# Reading an antibody interface on ribosomal protein uS15

The binder covers a mostly helical surface where leucine and valine side chains lie among arginines and polar groups. This surface belongs to the target, small ribosomal subunit protein uS15 from Methylacidiphilum infernorum.

Target sequence: MEVETDKKKLIESFRLHEKDTGSAVVQVALLTQKIKRLTAHLQNNRKDHSSRRGLLRMVNRRRKLLEYLNRTEPEKYREMLSRLSLRK

Starting antibody Fv: VH: QITLKESGPTLVKPTQTLTLTCSFSGFSLSDYGISVGWIRQPPGKALEWLALIASNDEKYHTTSLKTRLTISKDTSKNQVVLTMTNMDPVDTATYYCARLFDVVLIPQGEIDIWGQGTTVTVSS VL: ELVLTQPPSVSAAPGQKVTISCSGSSSDFAEYLVSWYQQLPGTAPKLLIYDNNKRPSGIPDRFSGSKSGTSATLGITGLQTGDEADYYCGTWDVILQEYVFGGGTELTVL

Predicted starting complex, target first:
């Protein structure tokens, strides 16, 4: 319930301005939440090799999307970094 | 030009706490997903990563030493500080400060800039 | 935990080619991005290769990297006496959230 609400807020907050780069930004935001959850799971389940490979694939996909955004929309890239709560 | 420089005592006694400061220029930890960390190398031995702190204040420590290590930053001074407790002669090493290029949210970066290192000897 | 294994030493004559291997202890190492570092005698390490096979500016193309399965490889062609150094592989262990170095390889140019 709380995770779905947070997911919807993330999707809406990143879709406001541009559909193509907004789609990549939404994917980065969603991957970030999944990566957090799976990383926490693996702290206590380190021998779950299927989940380890899944985590690594998501991290690599997010990296590629971030590299794409930095190359194609550097101003949007910087805005996204700020909005993804890289500050505490 | 990007530079990092290590400072602190070169000689400590066993059981003492080591405090090392990394002073850097040419970049800021408040900008872009950049991390600064510490690596050590005992004489004639391999590199050993110790800790790093990211621009978002996330901290990471090598598992084997995590209870002995504290890392912090002062973004306004362009400094990162490593504290290592309960020093032992086996901790004698050259300590390097280094920058890890950190694609924000993903610490799969590389260590792209290294300081010159400072040698710390632990002896009574 | 991920352990990176390198041969302790390799050697070759000037002008020859040498390769240095870096083997990961886990099958998921295939998904990791590997960097290589050169440490000349008495100096700090320097980044040589990142993202498995990319060279930073200023690194000559005689240095190359590749990765297949659980093994990464640094290749050096046209060996020069100035290439005599220790070489380390390294990667970020995403699971343990810590950086891991290999044990290092001493290259001697004879």

All structures and changes in binding here are computed, not measured. Each step compares a variant with the parent, the best design so far. Numbering runs sequentially along each chain, following no antibody scheme.

## 1. Light-chain p.Tyr32Val

Light-chain Tyr32, in CDR-L1, rests against target Leu56. Should the p.Tyr32Val variant be considered a predicted downgrade?

Result: No, essentially a lateral move, and the parent stays. Valine makes no steady contact, and heavy-chain Gln108 leaves target Val59, suggesting that the aromatic ring is dispensable.

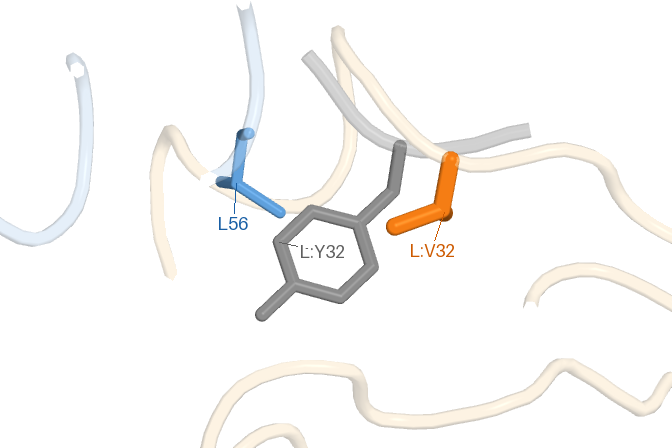
Light-chain p.Tyr32Val beside target Leu56, with the old side chain gray, the new one orange and the target blue. In every panel, a dashed line is a polar contact in that particular model; the text follows the consensus of the predictions, so the two can differ.

## 2. Heavy-chain p.Tyr32Asp + p.Gly33Glu + light-chain p.Leu96Ala

Heavy-chain Tyr32 and Gly33, in CDR-H1, lack steady contacts, while light-chain Leu96, in CDR-L3, touches target Arg46. Is predicted binding better with these substitutions?

Result: Yes, better, and all three carry forward. Heavy-chain Asp32 meets target Leu81 and hydrogen-bonds to the Ser82 backbone, while heavy-chain Glu33 hydrogen-bonds to target Tyr77. This foothold probably outweighs lost light-chain contacts with target Arg46 and Leu42, though no substitution earns individual credit.

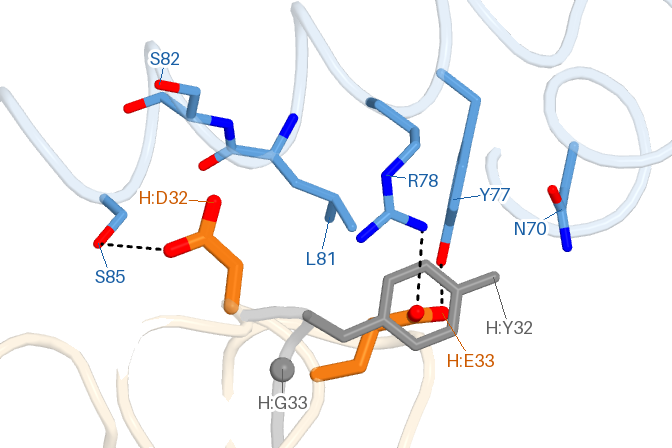
Heavy-chain p.Tyr32Asp + p.Gly33Glu near target Tyr77, Leu81 and Ser82.

## 3. Light-chain p.Ser26Arg

Light-chain Ser26, in CDR-L1, grazes target Arg52. Is the p.Ser26Arg variant predicted to bind more strongly?

Result: No, it appears to bind far more weakly and is dropped. No reliable pose emerges, but repulsion between the arginines is a plausible cause.

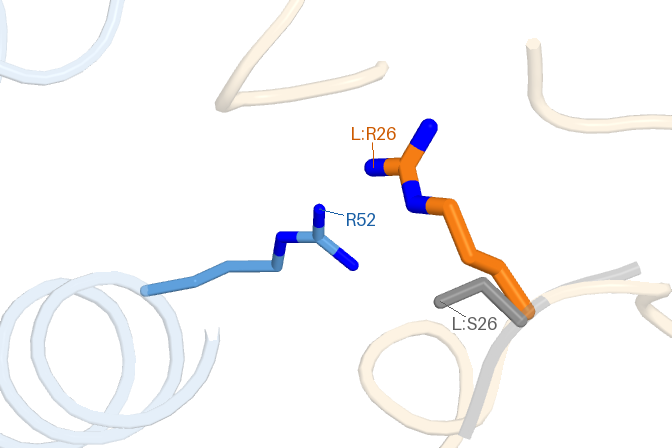
Light-chain p.Ser26Arg beside target Arg52.

## 4. Light-chain p.Tyr32Glu

Light-chain Tyr32 still lies against target Leu56. How does p.Tyr32Glu alter the modelled interaction?

Result: It is greatly diminished, so tyrosine stays. The variant cannot be placed confidently. Since valine was tolerated earlier, the likely trouble is added charge beside a hydrophobic target residue, in an already acidic loop.

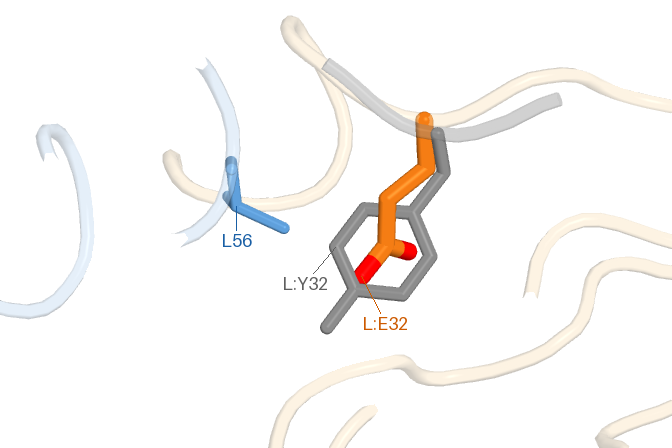
Light-chain p.Tyr32Glu beside target Leu56.

## 5. Heavy-chain p.Glu33Gly + p.Glu58Asp + p.Gln108Gly

Heavy-chain Glu33 and Gln108 (CDR-H3) hydrogen-bond to target Tyr77 and Asn60, respectively; heavy-chain Glu58 (CDR-H2) has no steady partner. Is predicted binding gained or reduced with these substitutions?

Result: Sharply reduced, and the parent stands. No dependable pose is found. The glycines remove hydrogen-bonding side chains and may loosen their loops, but the three effects cannot be separated.

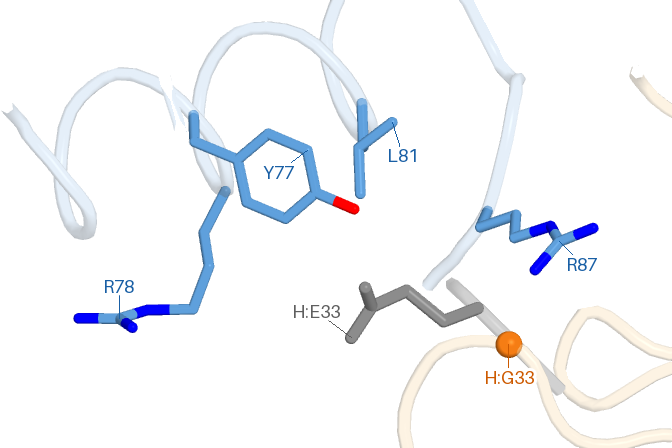
Heavy-chain p.Glu33Gly near target Tyr77, Arg78 and Leu81.

## 6. Heavy-chain p.Glu33Tyr + p.Val104Asp + p.Ile106Asp

Heavy-chain Glu33 hydrogen-bonds to target Tyr77. In CDR-H3, Val104 and Ile106 brush target Arg62, the latter also target Ile35. Is this variant predicted to improve on the parent?

Result: No, it is a setback and is set aside. Heavy-chain Tyr33 touches target Leu81 without the Tyr77 bond, and both aspartates only skim target Arg62. The lost bond and poorly paired charges may each contribute.

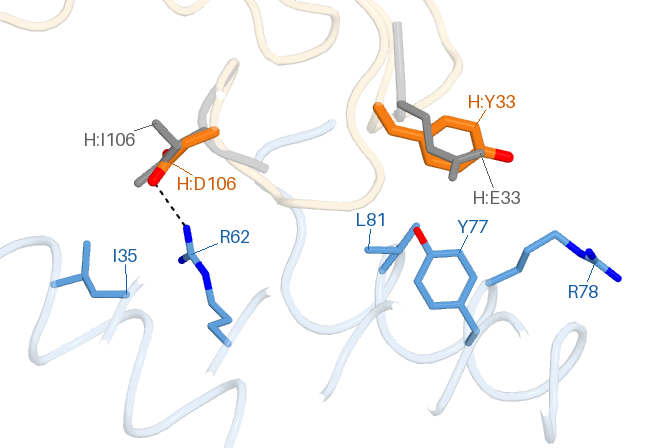
Heavy-chain p.Glu33Tyr + p.Ile106Asp near target Ile35, Arg62, Tyr77 and Leu81.

## 7. Light-chain p.Ile95Trp

Light-chain Ile95, in CDR-L3, leans on target Arg52 and hydrogen-bonds through its backbone to target Gln43. Should p.Ile95Trp count as a predicted downgrade?

Result: Yes, a large downgrade, so isoleucine remains. The pose is uncertain; the bulky indole may not fit where this loop approaches the target closely.

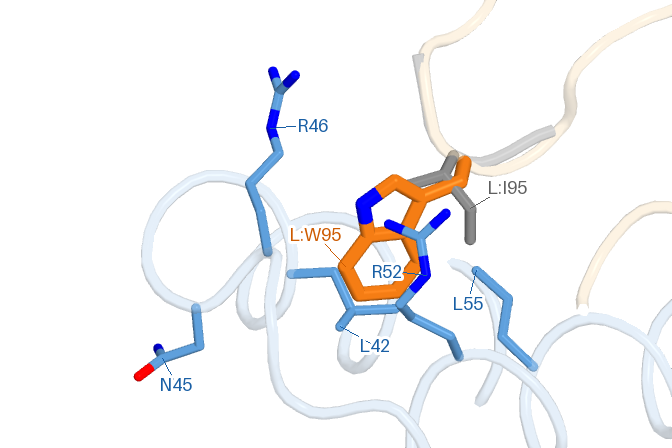
Light-chain p.Ile95Trp, laid onto the parent's pose, near target Leu42, Arg46 and Arg52.

## 8. Heavy-chain p.Asp102Arg

Heavy-chain Asp102, in CDR-H3, has no steady target contact. Is the binder expected to bind better with p.Asp102Arg?

Result: Yes, better, and this becomes the parent. Arginine shows no steady contact at this step either, so contacts do not explain the gain.

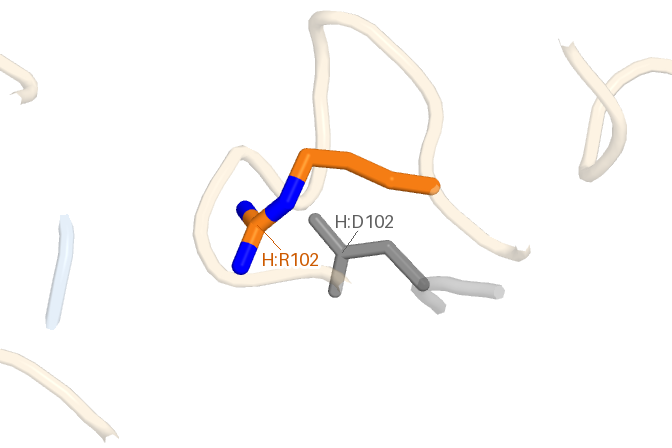
Heavy-chain p.Asp102Arg, with no target residue close enough to draw.

## 9. Heavy-chain p.Glu33Asp

Heavy-chain Glu33 lies against target Tyr77 and Leu81, hydrogen-bonding to the tyrosine. Is the p.Glu33Asp variant predicted to bind more strongly?

Result: No, it appears weaker, and glutamate stays. Aspartate hardly reaches either residue, although heavy-chain Val103 now meets target Leu81. With charge unchanged, glutamate's extra length probably matters.

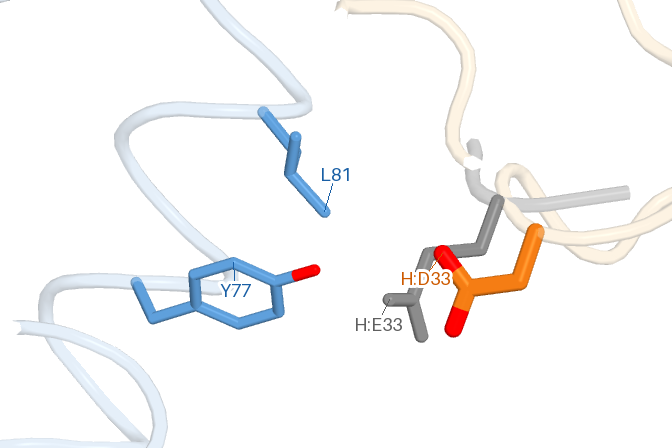
Heavy-chain p.Glu33Asp beside target Tyr77 and Leu81.

## 10. Light-chain p.Glu31Val

Light-chain Glu31, in CDR-L1, touches target Leu56 and hydrogen-bonds to target Asn60 through both backbone and side chain. How does p.Glu31Val alter the computed interaction?

Result: It is greatly diminished, and the parent is kept. No trustworthy pose results. Valine cannot supply the side-chain hydrogen bond, and its branching may disturb the backbone one.

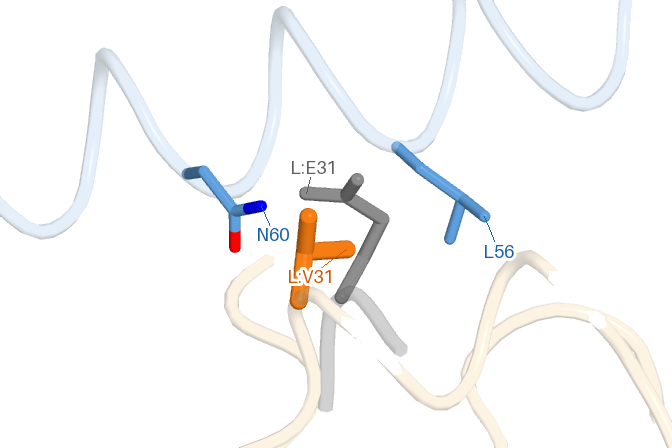
Light-chain p.Glu31Val, laid onto the parent's pose, beside target Leu56 and Asn60.

## 11. Light-chain p.Gln97Leu

Light-chain Gln97, in CDR-L3, sits against target Thr39. Is predicted binding gained or reduced with p.Gln97Leu?

Result: Greatly reduced, so glutamine stays. Leucine still touches target Thr39, leaving the loss unexplained by contacts. The site may prefer a polar amide.

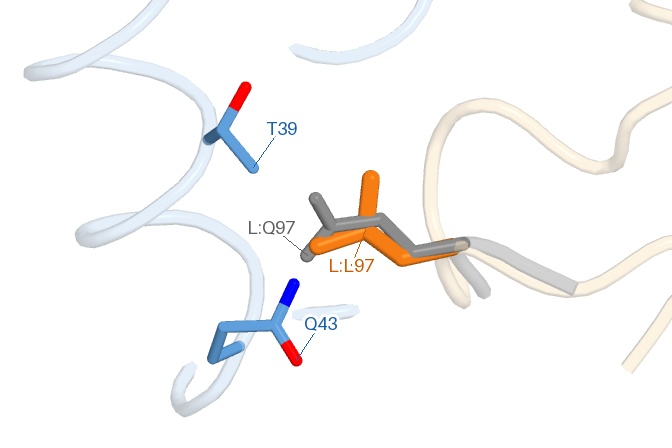
Light-chain p.Gln97Leu near target Thr39 and Gln43.

## 12. Heavy-chain p.Pro107Leu

Heavy-chain Pro107, in CDR-H3, rests on target Val59. Is p.Pro107Leu predicted to improve on the parent?

Result: Yes, an improvement, and it carries forward. Leucine keeps that contact, heavy-chain Gln108 engages target Val59 and Asn60, and heavy-chain Asp32 reaches target Ser85. Releasing proline's backbone constraint may let the loop settle better.

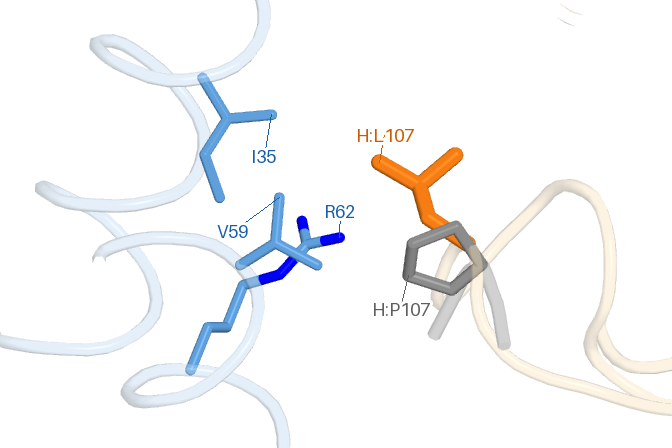
Heavy-chain p.Pro107Leu near target Ile35, Val59 and Arg62.

## 13. Heavy-chain p.Leu105Asp

Heavy-chain Leu105, in CDR-H3, nestles among target Leu81, Leu84 and Ser85, its backbone hydrogen-bonding to target Arg62. Should p.Leu105Asp be considered a predicted downgrade?

Result: Yes, a large one, so leucine remains. Aspartate forms a salt bridge with target Arg62 but loses leucine's contacts, and neighbouring contacts rearrange. The charge pair apparently cannot replace hydrophobic packing.

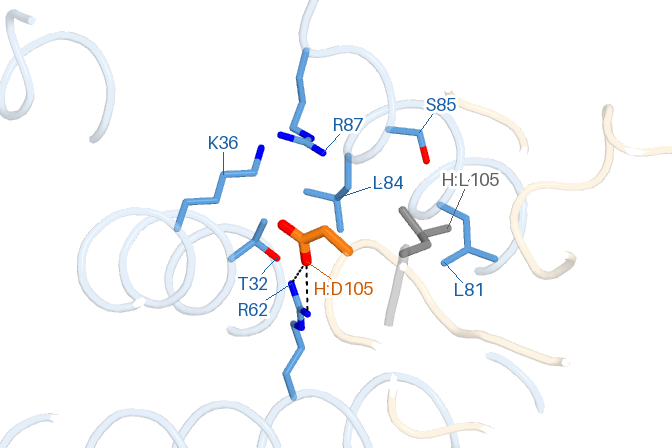
Heavy-chain p.Leu105Asp among target Arg62, Leu81, Leu84 and Ser85.

## 14. Heavy-chain p.Gln108Pro

Heavy-chain Gln108 touches target Val59 and Arg63 and hydrogen-bonds to target Asn60 and Arg63. Is modelled binding better with p.Gln108Pro?

Result: No, far worse, and the parent stands. Proline makes no steady contact, and heavy-chain bonds to target Tyr77 and Ser85 also disappear. Losing the amide and constraining the loop probably both hurt.

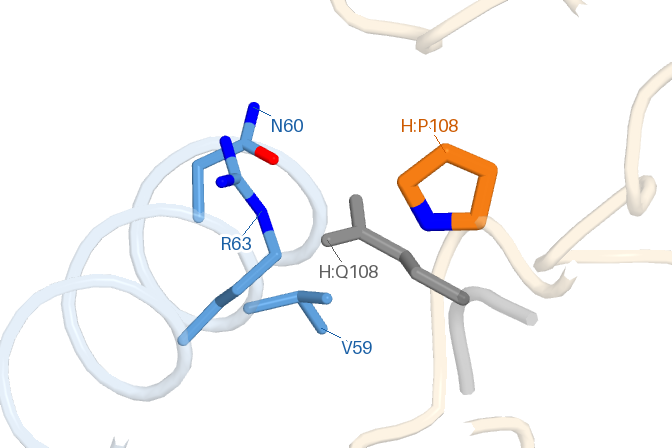
Heavy-chain p.Gln108Pro near target Val59, Asn60 and Arg63.

## 15. Heavy-chain p.Asp32Pro

Heavy-chain Asp32 touches target Leu81 and Ser85, hydrogen-bonding to Ser85 and the Ser82 backbone. Is the p.Asp32Pro variant predicted to bind more strongly?

Result: No, it appears comparable, and aspartate stays. Proline retains only the target Leu81 contact, suggesting that these hydrogen bonds add little net benefit.

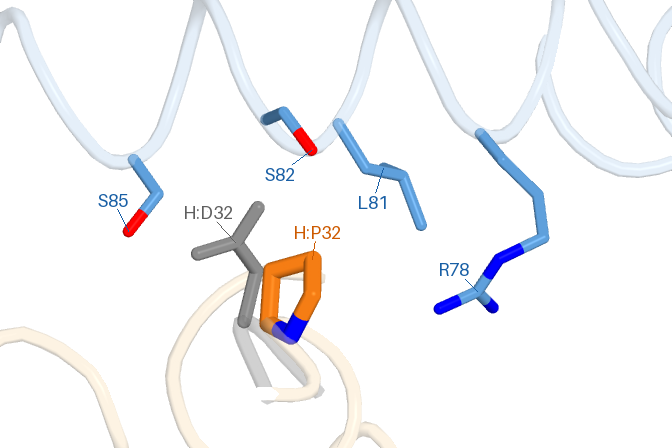
Heavy-chain p.Asp32Pro near target Leu81, Ser82 and Ser85.

## What this target wants from a binder

The best design comes from step 12 and carries heavy-chain p.Tyr32Asp + p.Gly33Glu + p.Asp102Arg + p.Pro107Leu + light-chain p.Leu96Ala. Its predicted binding is far better than the starting design's, with moderate confidence in the modelled interface.

Final sequence: VH: QITLKESGPTLVKPTQTLTLTCSFSGFSLSDDEISVGWIRQPPGKALEWLALIASNDEKYHTTSLKTRLTISKDTSKNQVVLTMTNMDPVDTATYYCARLFRVVLILQGEIDIWGQGTTVTVSS VL: ELVLTQPPSVSAAPGQKVTISCSGSSSDFAEYLVSWYQQLPGTAPKLLIYDNNKRPSGIPDRFSGSKSGTSATLGITGLQTGDEADYYCGTWDVIAQEYVFGGGTELTVL

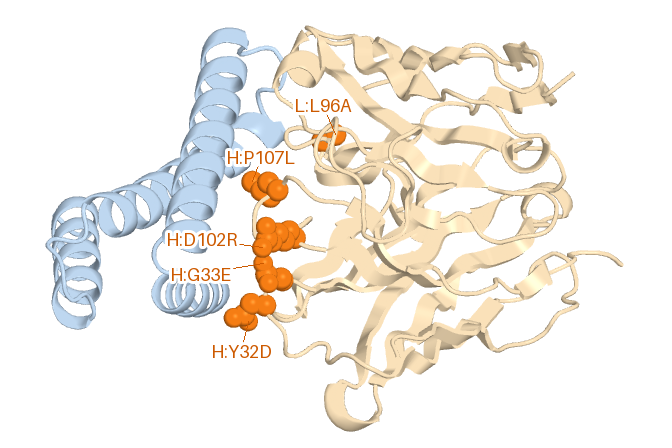
The whole final complex, with the target pale blue, the binder pale orange and side chains that differ from the start as orange spheres.

In the heavy chain, the predictions favor hydrophobic Leu105 against target Leu81 and Leu84, and leucine over proline at 107 against target Val59. They also favor polar side chains with sufficient reach: heavy-chain Glu33 for target Tyr77, and heavy-chain Gln108 for target Asn60 and Arg63. Arginine is preferred to aspartate at heavy-chain 102, where it hydrogen-bonds to target Tyr77 in the final model.

In the light chain, they favor Glu31 for hydrogen bonds to target Asn60, moderately sized Ile95 against target Arg52, and polar Gln97, which bonds to target Gln43 in the final model. Position 32 tolerates valine in the light chain and proline in the heavy chain.

The predictions argue against arginine at light-chain 26, acids at light-chain 32 or heavy-chain 105, tryptophan at light-chain 95, and proline at heavy-chain 108. Even on this arginine-rich surface, they favor keeping a hydrophobic anchor over trading it for a salt bridge.